Biochemist: The target is a SpoVT-AbrB domain-containing protein from the DPANN group, and the binder is a nanobody, numbered sequentially.

Target: MSYESLESLECLLAISDDKGRVVIPSNIRKPLDIVSGSFVELTYLKVENRNEQAQLLPLKESNHLDTQGRFQTSSNTRKYLGLKKGAYFVAVVKKYV

Starting nanobody: QVQLQESGGGLVQPGGSLRLSCSASGSIKNIIGSGWYRQALGKQRELVANIARLLPPVYIDSVKGRFTISRDNAKNMVYLQMNSLKPEDTAVYFCNAQVPGGEDPPPEPDYWGQGTQVTVSS

Co-folded model of the target and the binder:
């Protein structure tokens, strides 16, 4: 039986390897009904140090998850956000289709 | 050492209410997101409600209008108010907190409580 699914979820993610891929955890994948090969969109949030507040950036990336369920971020996005292997970031995850 | 501790579960009749609390250890700081999950006997654990930093809380359809998730960052608390309880809400309820790790790469960016039983029975 399928469980109920959500359209999107704001969550904490991490750059998991040197190629800038992100593993989307199972407790995030299941509510969004995401599997390997799914087309997924990330909308990035930026935390402002001075304000200690988060806000959505006008920065989105979409990609198909690979066979291991990983999302490939672009090098331009990682450079802009200062993300390296092991870095955490916050994003809204949304499944297309 | 317990990092998250749930409380507030119990036995209640259909139509009743319970308020679940999740207390995070003072060593847990900067909770980015948190959620309540539930697991009924013989079933897989499922998300019930999620709250994070920016967007409004989200709920699965079967609990919308009946359950409310909230957080108190000053007290390191996350809550689930459950109203109009039904027998199908019977489950162990788990609290989850997503917390950035300190070192690269931390194997577990989130914490889970041990769960609190909610039983809705006449």
């Amino acid at each position: 039986m399928s469980y109920e699914s959500l359209e999107s979820l704001e969550c904490l993610l991490a750059i998991s390897d040197d190629k800038g891929r992100v593993v989307i955890p199972s407790n995030i994948r299941k509510p969004l009904d995401i599997v390997s090969g799914s087309f997924v969109e990330l909308t990035y949030l930026k935390v402002e140090n001075r304000n200690e507040q988060a806000q959505l950036l006008p920065l989105k990336e979409s990609n198909h998850l690979d066979t291991q369920g990983r999302f490939q971020t672009s090098s331009n996005t990682r450079k802009y956000l200062g993300l390296k292997k092991g870095a955490y970031f916050v994003a809204v995850v949304k499944k297309y289709v | 050492q317990v990092q998250l501790q749930e409380s507030g579960g119990g036995l209640v009749q259909p139509g009743g209410s319970l308020r679940l609390s999740c207390s995070a250890s003072g060593s847990i700081k900067n909770i980015i997101g948190s959620g309540w999950y539930r697991q009924a006997l013989g079933k897989q654990r499922e998300l019930v409600a999620n709250i994070a930093r920016l967007l409004p809380p989200v709920y699965i359809d079967s609990v919308k209008g009946r359950f409310t998730i909230s957080r108190d960052n000053a007290k390191n608390m996350v809550y689930l108010q459950m109203n109009s309880l039904k027998p199908e809400d019977t489950a162990v309820y788990f609290c989850n907190a997503q917390v950035p790790g300190g070192e690269d790469p931390p194997p577990e960016p989130d914490y889970w409580g041990q769960g609190t039983q909610v039983t809705v029975s006449s």

Where does it sit?

Structural biologist: CDR2 meets the target strand around E10, CDR3 covers target L12 and Y88, and the framework reaches target N27 and P31 in a helix. All structures and outcomes here come from computation rather than experiment.

Biochemist: Should I prioritize R53L when choosing which binders to make?

Structural biologist: Yes, predicted binding rises. This CDR2 position keeps its backbone hydrogen bond to target E10, and leucine adds packing against target V47, N51 and A54. That partly nonpolar patch probably suits it better than charged arginine. This becomes the current lead.

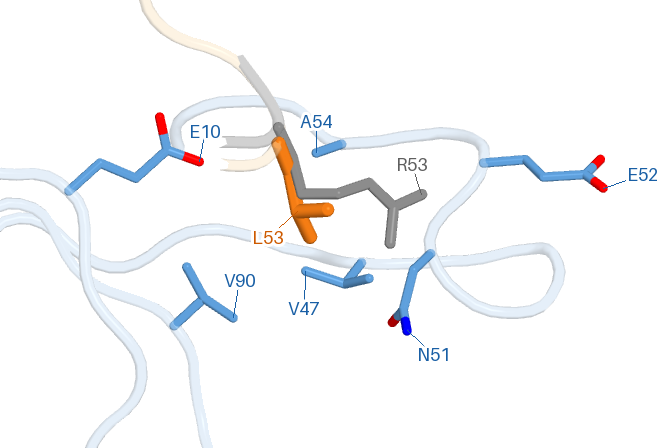
R53L, with the old side chain gray, the new one orange, and target residues including E10, V47 and A54 blue. Only one of the repeated predictions is pictured each time, with dashes for its possible hydrogen bonds; some don't hold up in repeat predictions, and the text doesn't count them.

Biochemist: Tell me whether L54S+L55H+N96L+P109T affects binding.

Structural biologist: It seems to: predicted binding weakens. In CDR2, serine gains a hydrogen bond to target E10 but loses target A54 and Q55, while histidine only grazes target V92. Lost hydrophobic packing may outweigh the new bond.

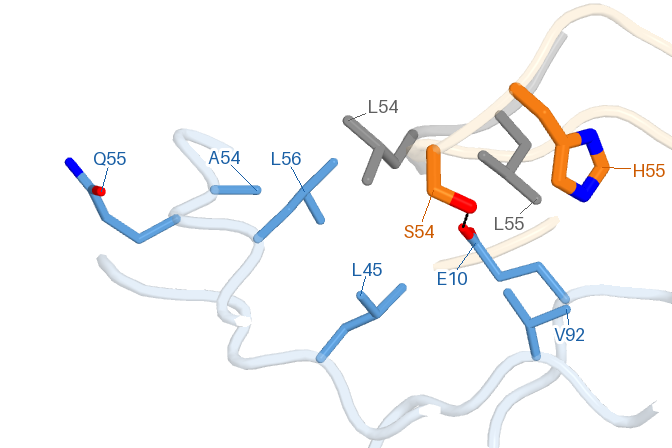
L54S and L55H near target E10, L45 and V92.

Biochemist: Does I31F+I32M+L55Y make a better binder?

Structural biologist: No, a far worse one in the predictions. In CDR1, phenylalanine finds no stable contact and methionine loses target V90. Tyrosine retains the backbone bond to target E10. These modest changes don't fully explain the drop.

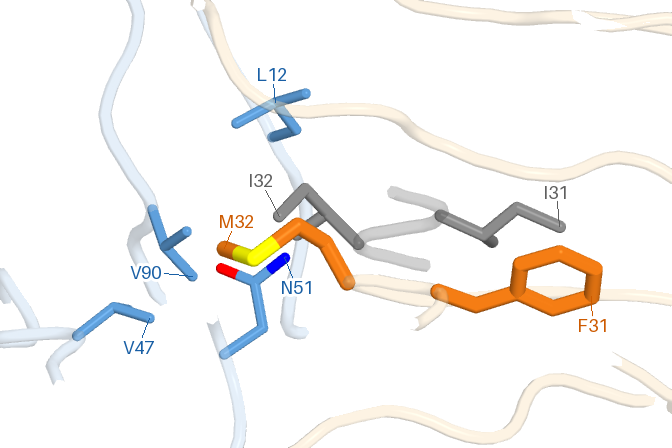
I32M and I31F near target L12, N51 and V90.

Biochemist: Does I31V+I32E+A52V+L55Y tend to improve or spoil binding?

Structural biologist: It is predicted to spoil it badly, leaving no reliable binding arrangement. Glutamate may be unwelcome where binder I32 lay against nonpolar target L12 and V90, but no mutation is isolated.

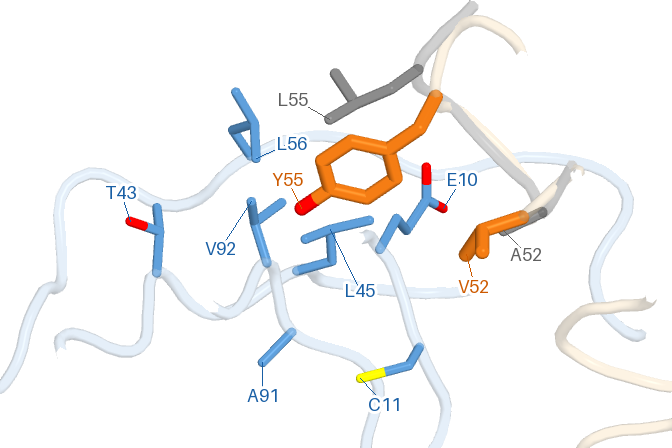
L55Y and A52V overlaid on the earlier pose, near target E10 and V92.

Biochemist: Should I prioritize I32Q+N50E+A52D+G101D?

Structural biologist: No, predicted binding falls sharply, and the nanobody cannot be placed with confidence. Binder N50 and A52 rested against target L9 and E10, so acids there might be buried or repelled.

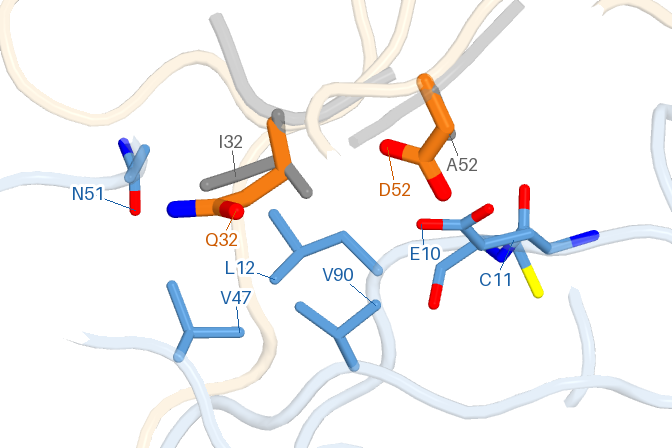
I32Q and A52D overlaid on the earlier pose, near target E10, L12 and V90.

Biochemist: Tell me whether L55I+P100L+G102L affects binding.

Structural biologist: Modelled binding weakens greatly. Isoleucine preserves the old contacts, but in CDR3, L100 loses target L12 and L102 finds no lasting partner. Binder Y37 also loses a hydrogen bond to target N27.

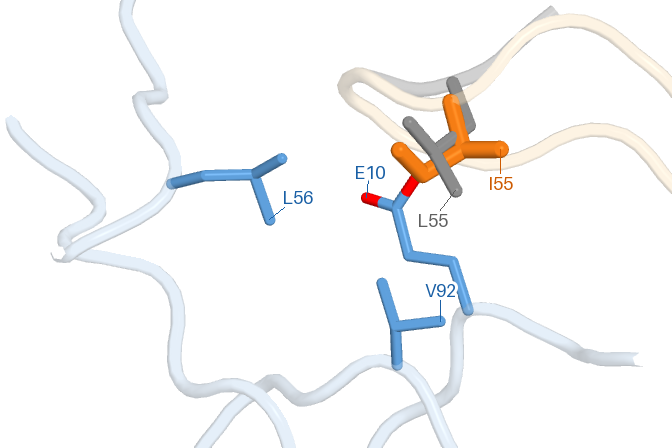
L55I near target E10, L56 and V92.

Biochemist: Does N50S+A52P+G101Y make a better binder?

Structural biologist: No, it is predicted to be much worse. The shorter serine no longer reaches target L9, and tyrosine forfeits the glycine's backbone bond to target Y88, perhaps because the loop needs flexibility there. Proline still contacts target E10.

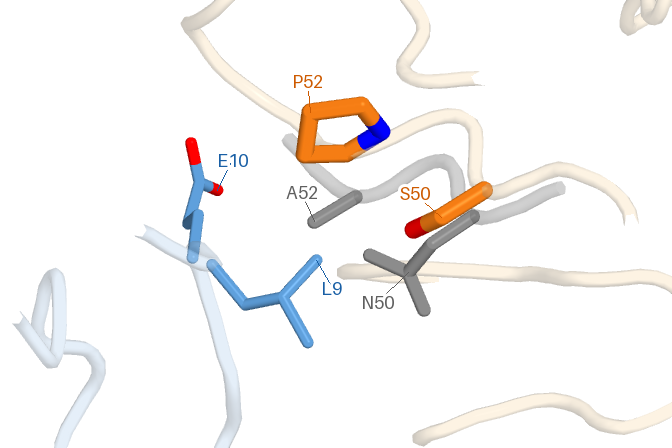
N50S and A52P near target L9 and E10.

Biochemist: Would Y59F+Q98W+G101Y+P109F improve or spoil binding?

Structural biologist: The models say it spoils it severely. Tryptophan loses the glutamine's hydrogen bond to the target L12 backbone, Y101 loses the bond to target Y88, and F109 leaves both residues. These aromatics may be too bulky for this part of CDR3.

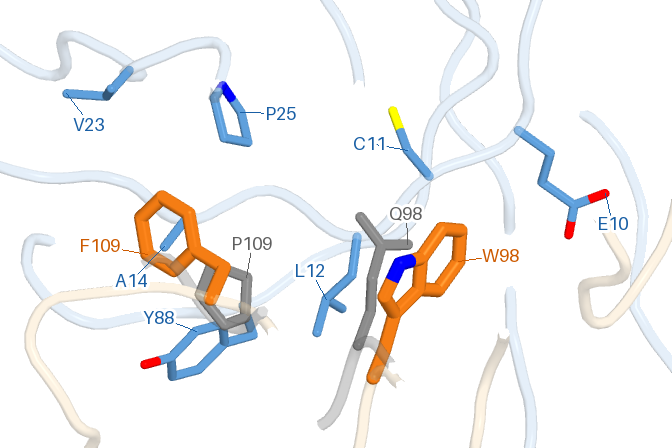
Q98W and P109F near target C11, L12 and Y88.

Biochemist: Should I prioritize K29S+N50Y+V58W?

Structural biologist: Yes, expected binding rises. Tyrosine keeps target L9, reaches target I28 and hydrogen bonds to the target E10 backbone. Tryptophan packs against target Y3 and L6, whereas valine made only glancing contacts. Binder position 29 stays uninvolved, so the larger CDR2 rings plausibly help by filling space. All three join the current lead.

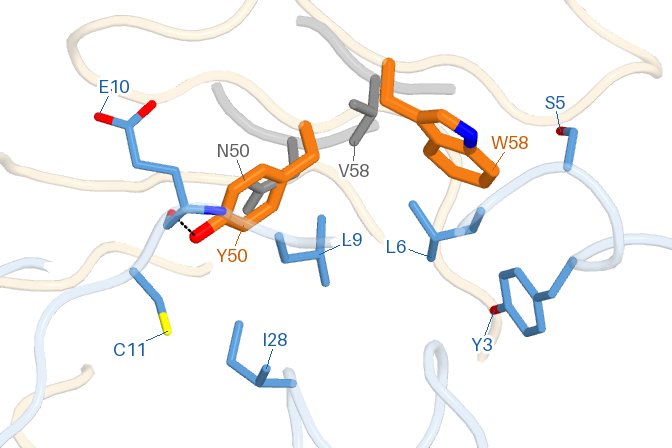
N50Y and V58W near target Y3, L6, L9 and I28.

Biochemist: Tell me whether N30I+Y50V+L55Q+P109D affects binding.

Structural biologist: Predicted binding weakens substantially, and the nanobody shifts. Isoleucine loses hydrogen bonds to target R50 and N51, valine gives up the tyrosine's added contacts, and aspartate leaves target L12 and Y88. Glutamine trades target V92 for a hydrogen bond to target S8.

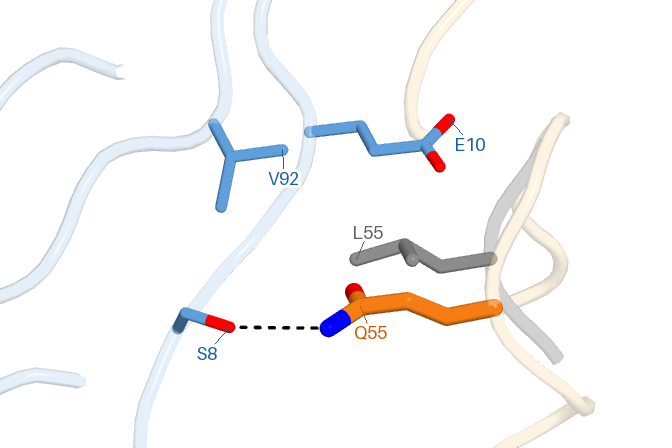
L55Q near target S8, E10 and V92.

Biochemist: Does P100L alone make a better binder?

Structural biologist: No, a worse one by prediction. Leucine keeps target Y88 but loses target L12. Binder G101's bond to target Y88 and binder E108's salt bridge to target R29 also disappear, suggesting proline helps shape CDR3 in this design.

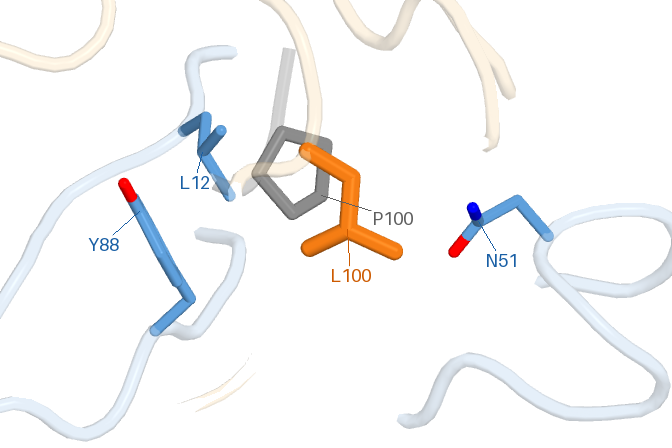
P100L near target L12, N51 and Y88.

Biochemist: Does L54M+P100Y+D110R tend to improve or spoil binding?

Structural biologist: Computed binding suffers heavily. Methionine and tyrosine preserve their predecessors' contacts, and arginine adds a hydrogen bond to target S26. Binder L47 loses target Y3, but the contacts offer no clear explanation.

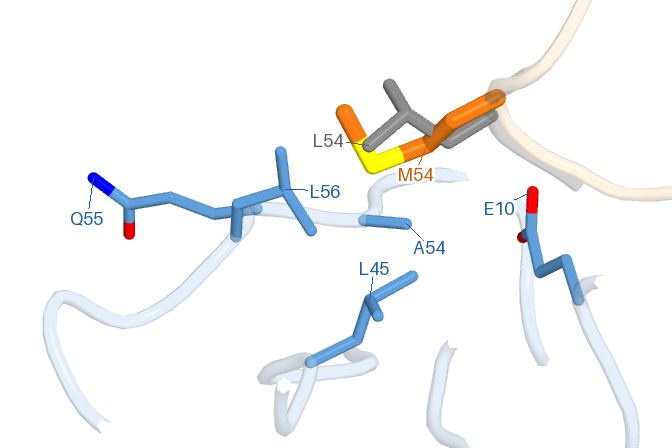
L54M near target L45, A54 and L56.

Biochemist: Should I prioritize N30T+Y50W+L53M?

Structural biologist: No particular reason; predicted binding is about unchanged. Tryptophan reproduces the tyrosine's contacts. Threonine loses the bonds to target R50 and N51, and methionine exchanges the leucine's packing partners for target E52, so those contacts look replaceable. The current lead stays.

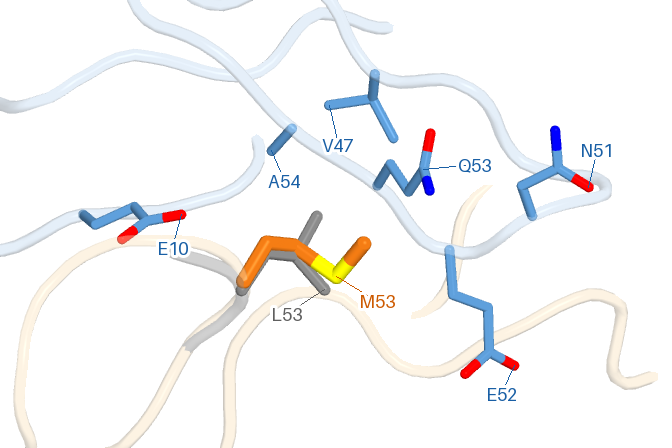
L53M near target V47, N51 and E52.

Biochemist: Tell me whether L54P+Q98Y+P100S+E108I affects binding.

Structural biologist: Predicted binding collapses, with no dependable pose. Proline lacks a backbone NH and might disrupt the bonding to target E10, while isoleucine cannot form the glutamate's salt bridge to target R29.

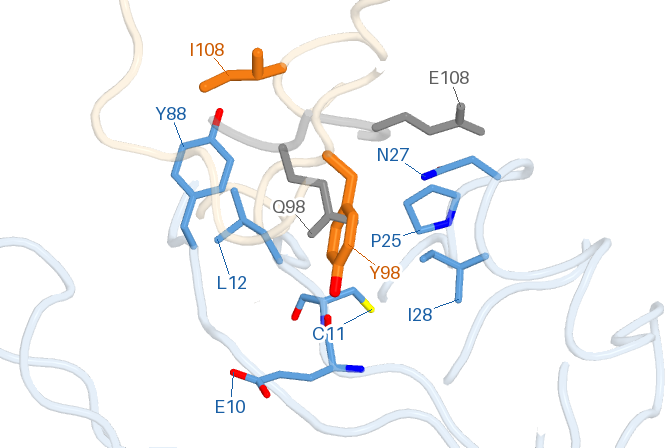
Q98Y and E108I overlaid on the earlier pose, near target L12, P25 and I28.

Biochemist: Does L55Q+Q98L+P106I make a better binder?

Structural biologist: No, a much worse one in the models, with no trustworthy placement. Leucine's side chain cannot replace binder Q98's hydrogen bond to the target L12 backbone, and glutamine may be too polar beside target V92.

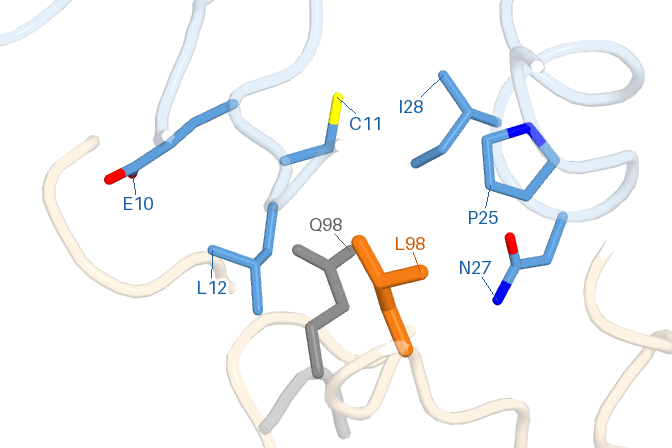
Q98L near target C11, L12 and I28.

Biochemist: Would L55F improve or spoil binding?

Structural biologist: It is predicted to do neither. Phenylalanine keeps the backbone bond to target E10 and packing on target V92, and adds target L56. Neighboring binder L53 and L54 lose some packing, perhaps offsetting that. The current lead keeps leucine.

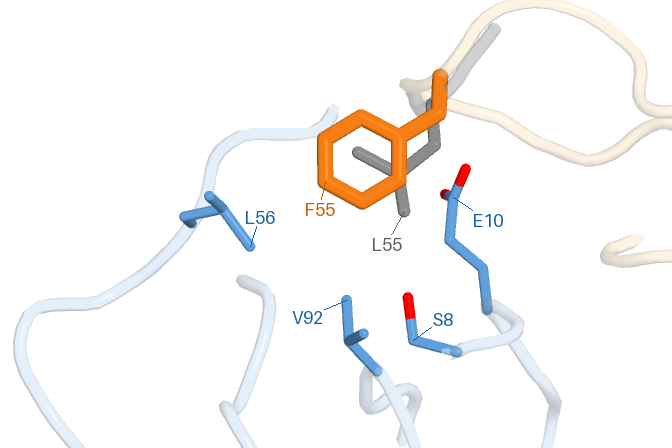
L55F near target E10, L56 and V92.

Biochemist: Should I prioritize I32Y+P100L+P107L+D110H?

Structural biologist: Yes, predicted binding rises, making this the current lead. The aspartate only brushed the target, whereas histidine hydrogen bonds to target N27 and the L12 backbone and packs against target P25 and I28. Tyrosine keeps the isoleucine's partners, and L107 swaps target V23 for S16.

L100 now holds target L12, which it lost when introduced alone, and binder P105 and P106 gain backbone bonds to target Y88. CDR3 may have resettled, though no single mutation can be credited.

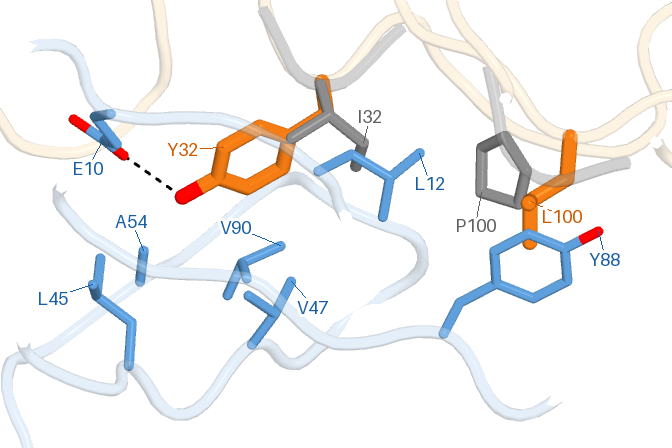
I32Y and P100L near target L12, Y88 and V90.

Biochemist: Tell me whether V99L affects binding.

Structural biologist: It doesn't appear to in the predictions. Either side chain only skims target L12, so this CDR3 position seems peripheral. The current lead keeps valine.

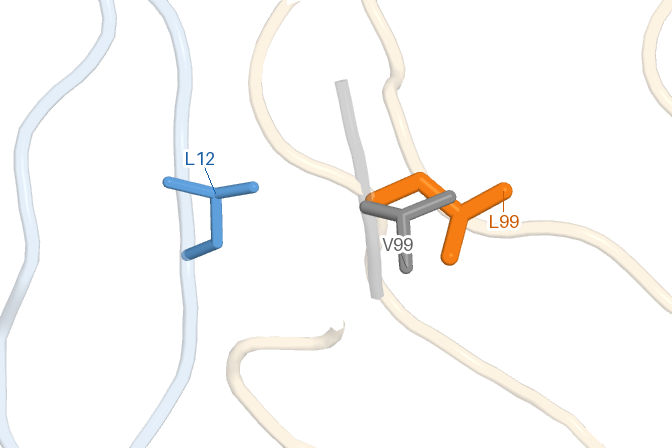
V99L near target L12.

Biochemist: Which design is best overall?

Structural biologist: The one carrying K29S+I32Y+N50Y+R53L+V58W+P100L+P107L+D110H. It is predicted to bind far better than the start, with a confidently modelled interface.

Its sequence: QVQLQESGGGLVQPGGSLRLSCSASGSISNIYGSGWYRQALGKQRELVAYIALLLPPWYIDSVKGRFTISRDNAKNMVYLQMNSLKPEDTAVYFCNAQVLGGEDPPLEPHYWGQGTQVTVSS

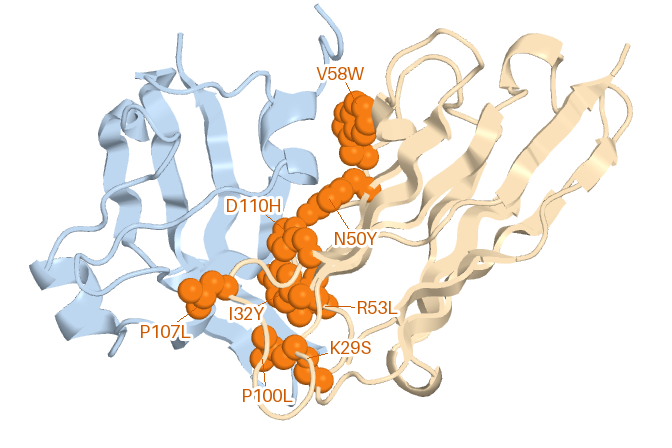
The whole final complex, target pale blue and binder pale orange, with side chains that differ from the start as orange spheres.

Biochemist: What does this target want from a binder?

Structural biologist: The predictions favor a CDR2 whose backbone at 53 to 55 hydrogen bonds to target E10, while its hydrophobic side chains cover target V47, L45, L56 and V92. Leucine suits all three positions, and phenylalanine is tolerated at 55. They also favor tyrosine or tryptophan at binder 50, against target L9 and I28, and tryptophan at 58, against target Y3 and L6.

Around target L12, the favored design has binder Y32, L100 and P109 for packing, with Q98 and H110 bonding to the target backbone. Binder P105 and P106 hold target Y88, and framework Y37 and W112 meet target N27. The value of leucine at 100 depends on the accompanying mutations.

The predictions disfavor polar or acidic residues at binder 32, 54 and 55, small residues at 50, and replacing Q98, G101 or P109. Those mutations all came in combinations, so treat them as cautions rather than individual verdicts.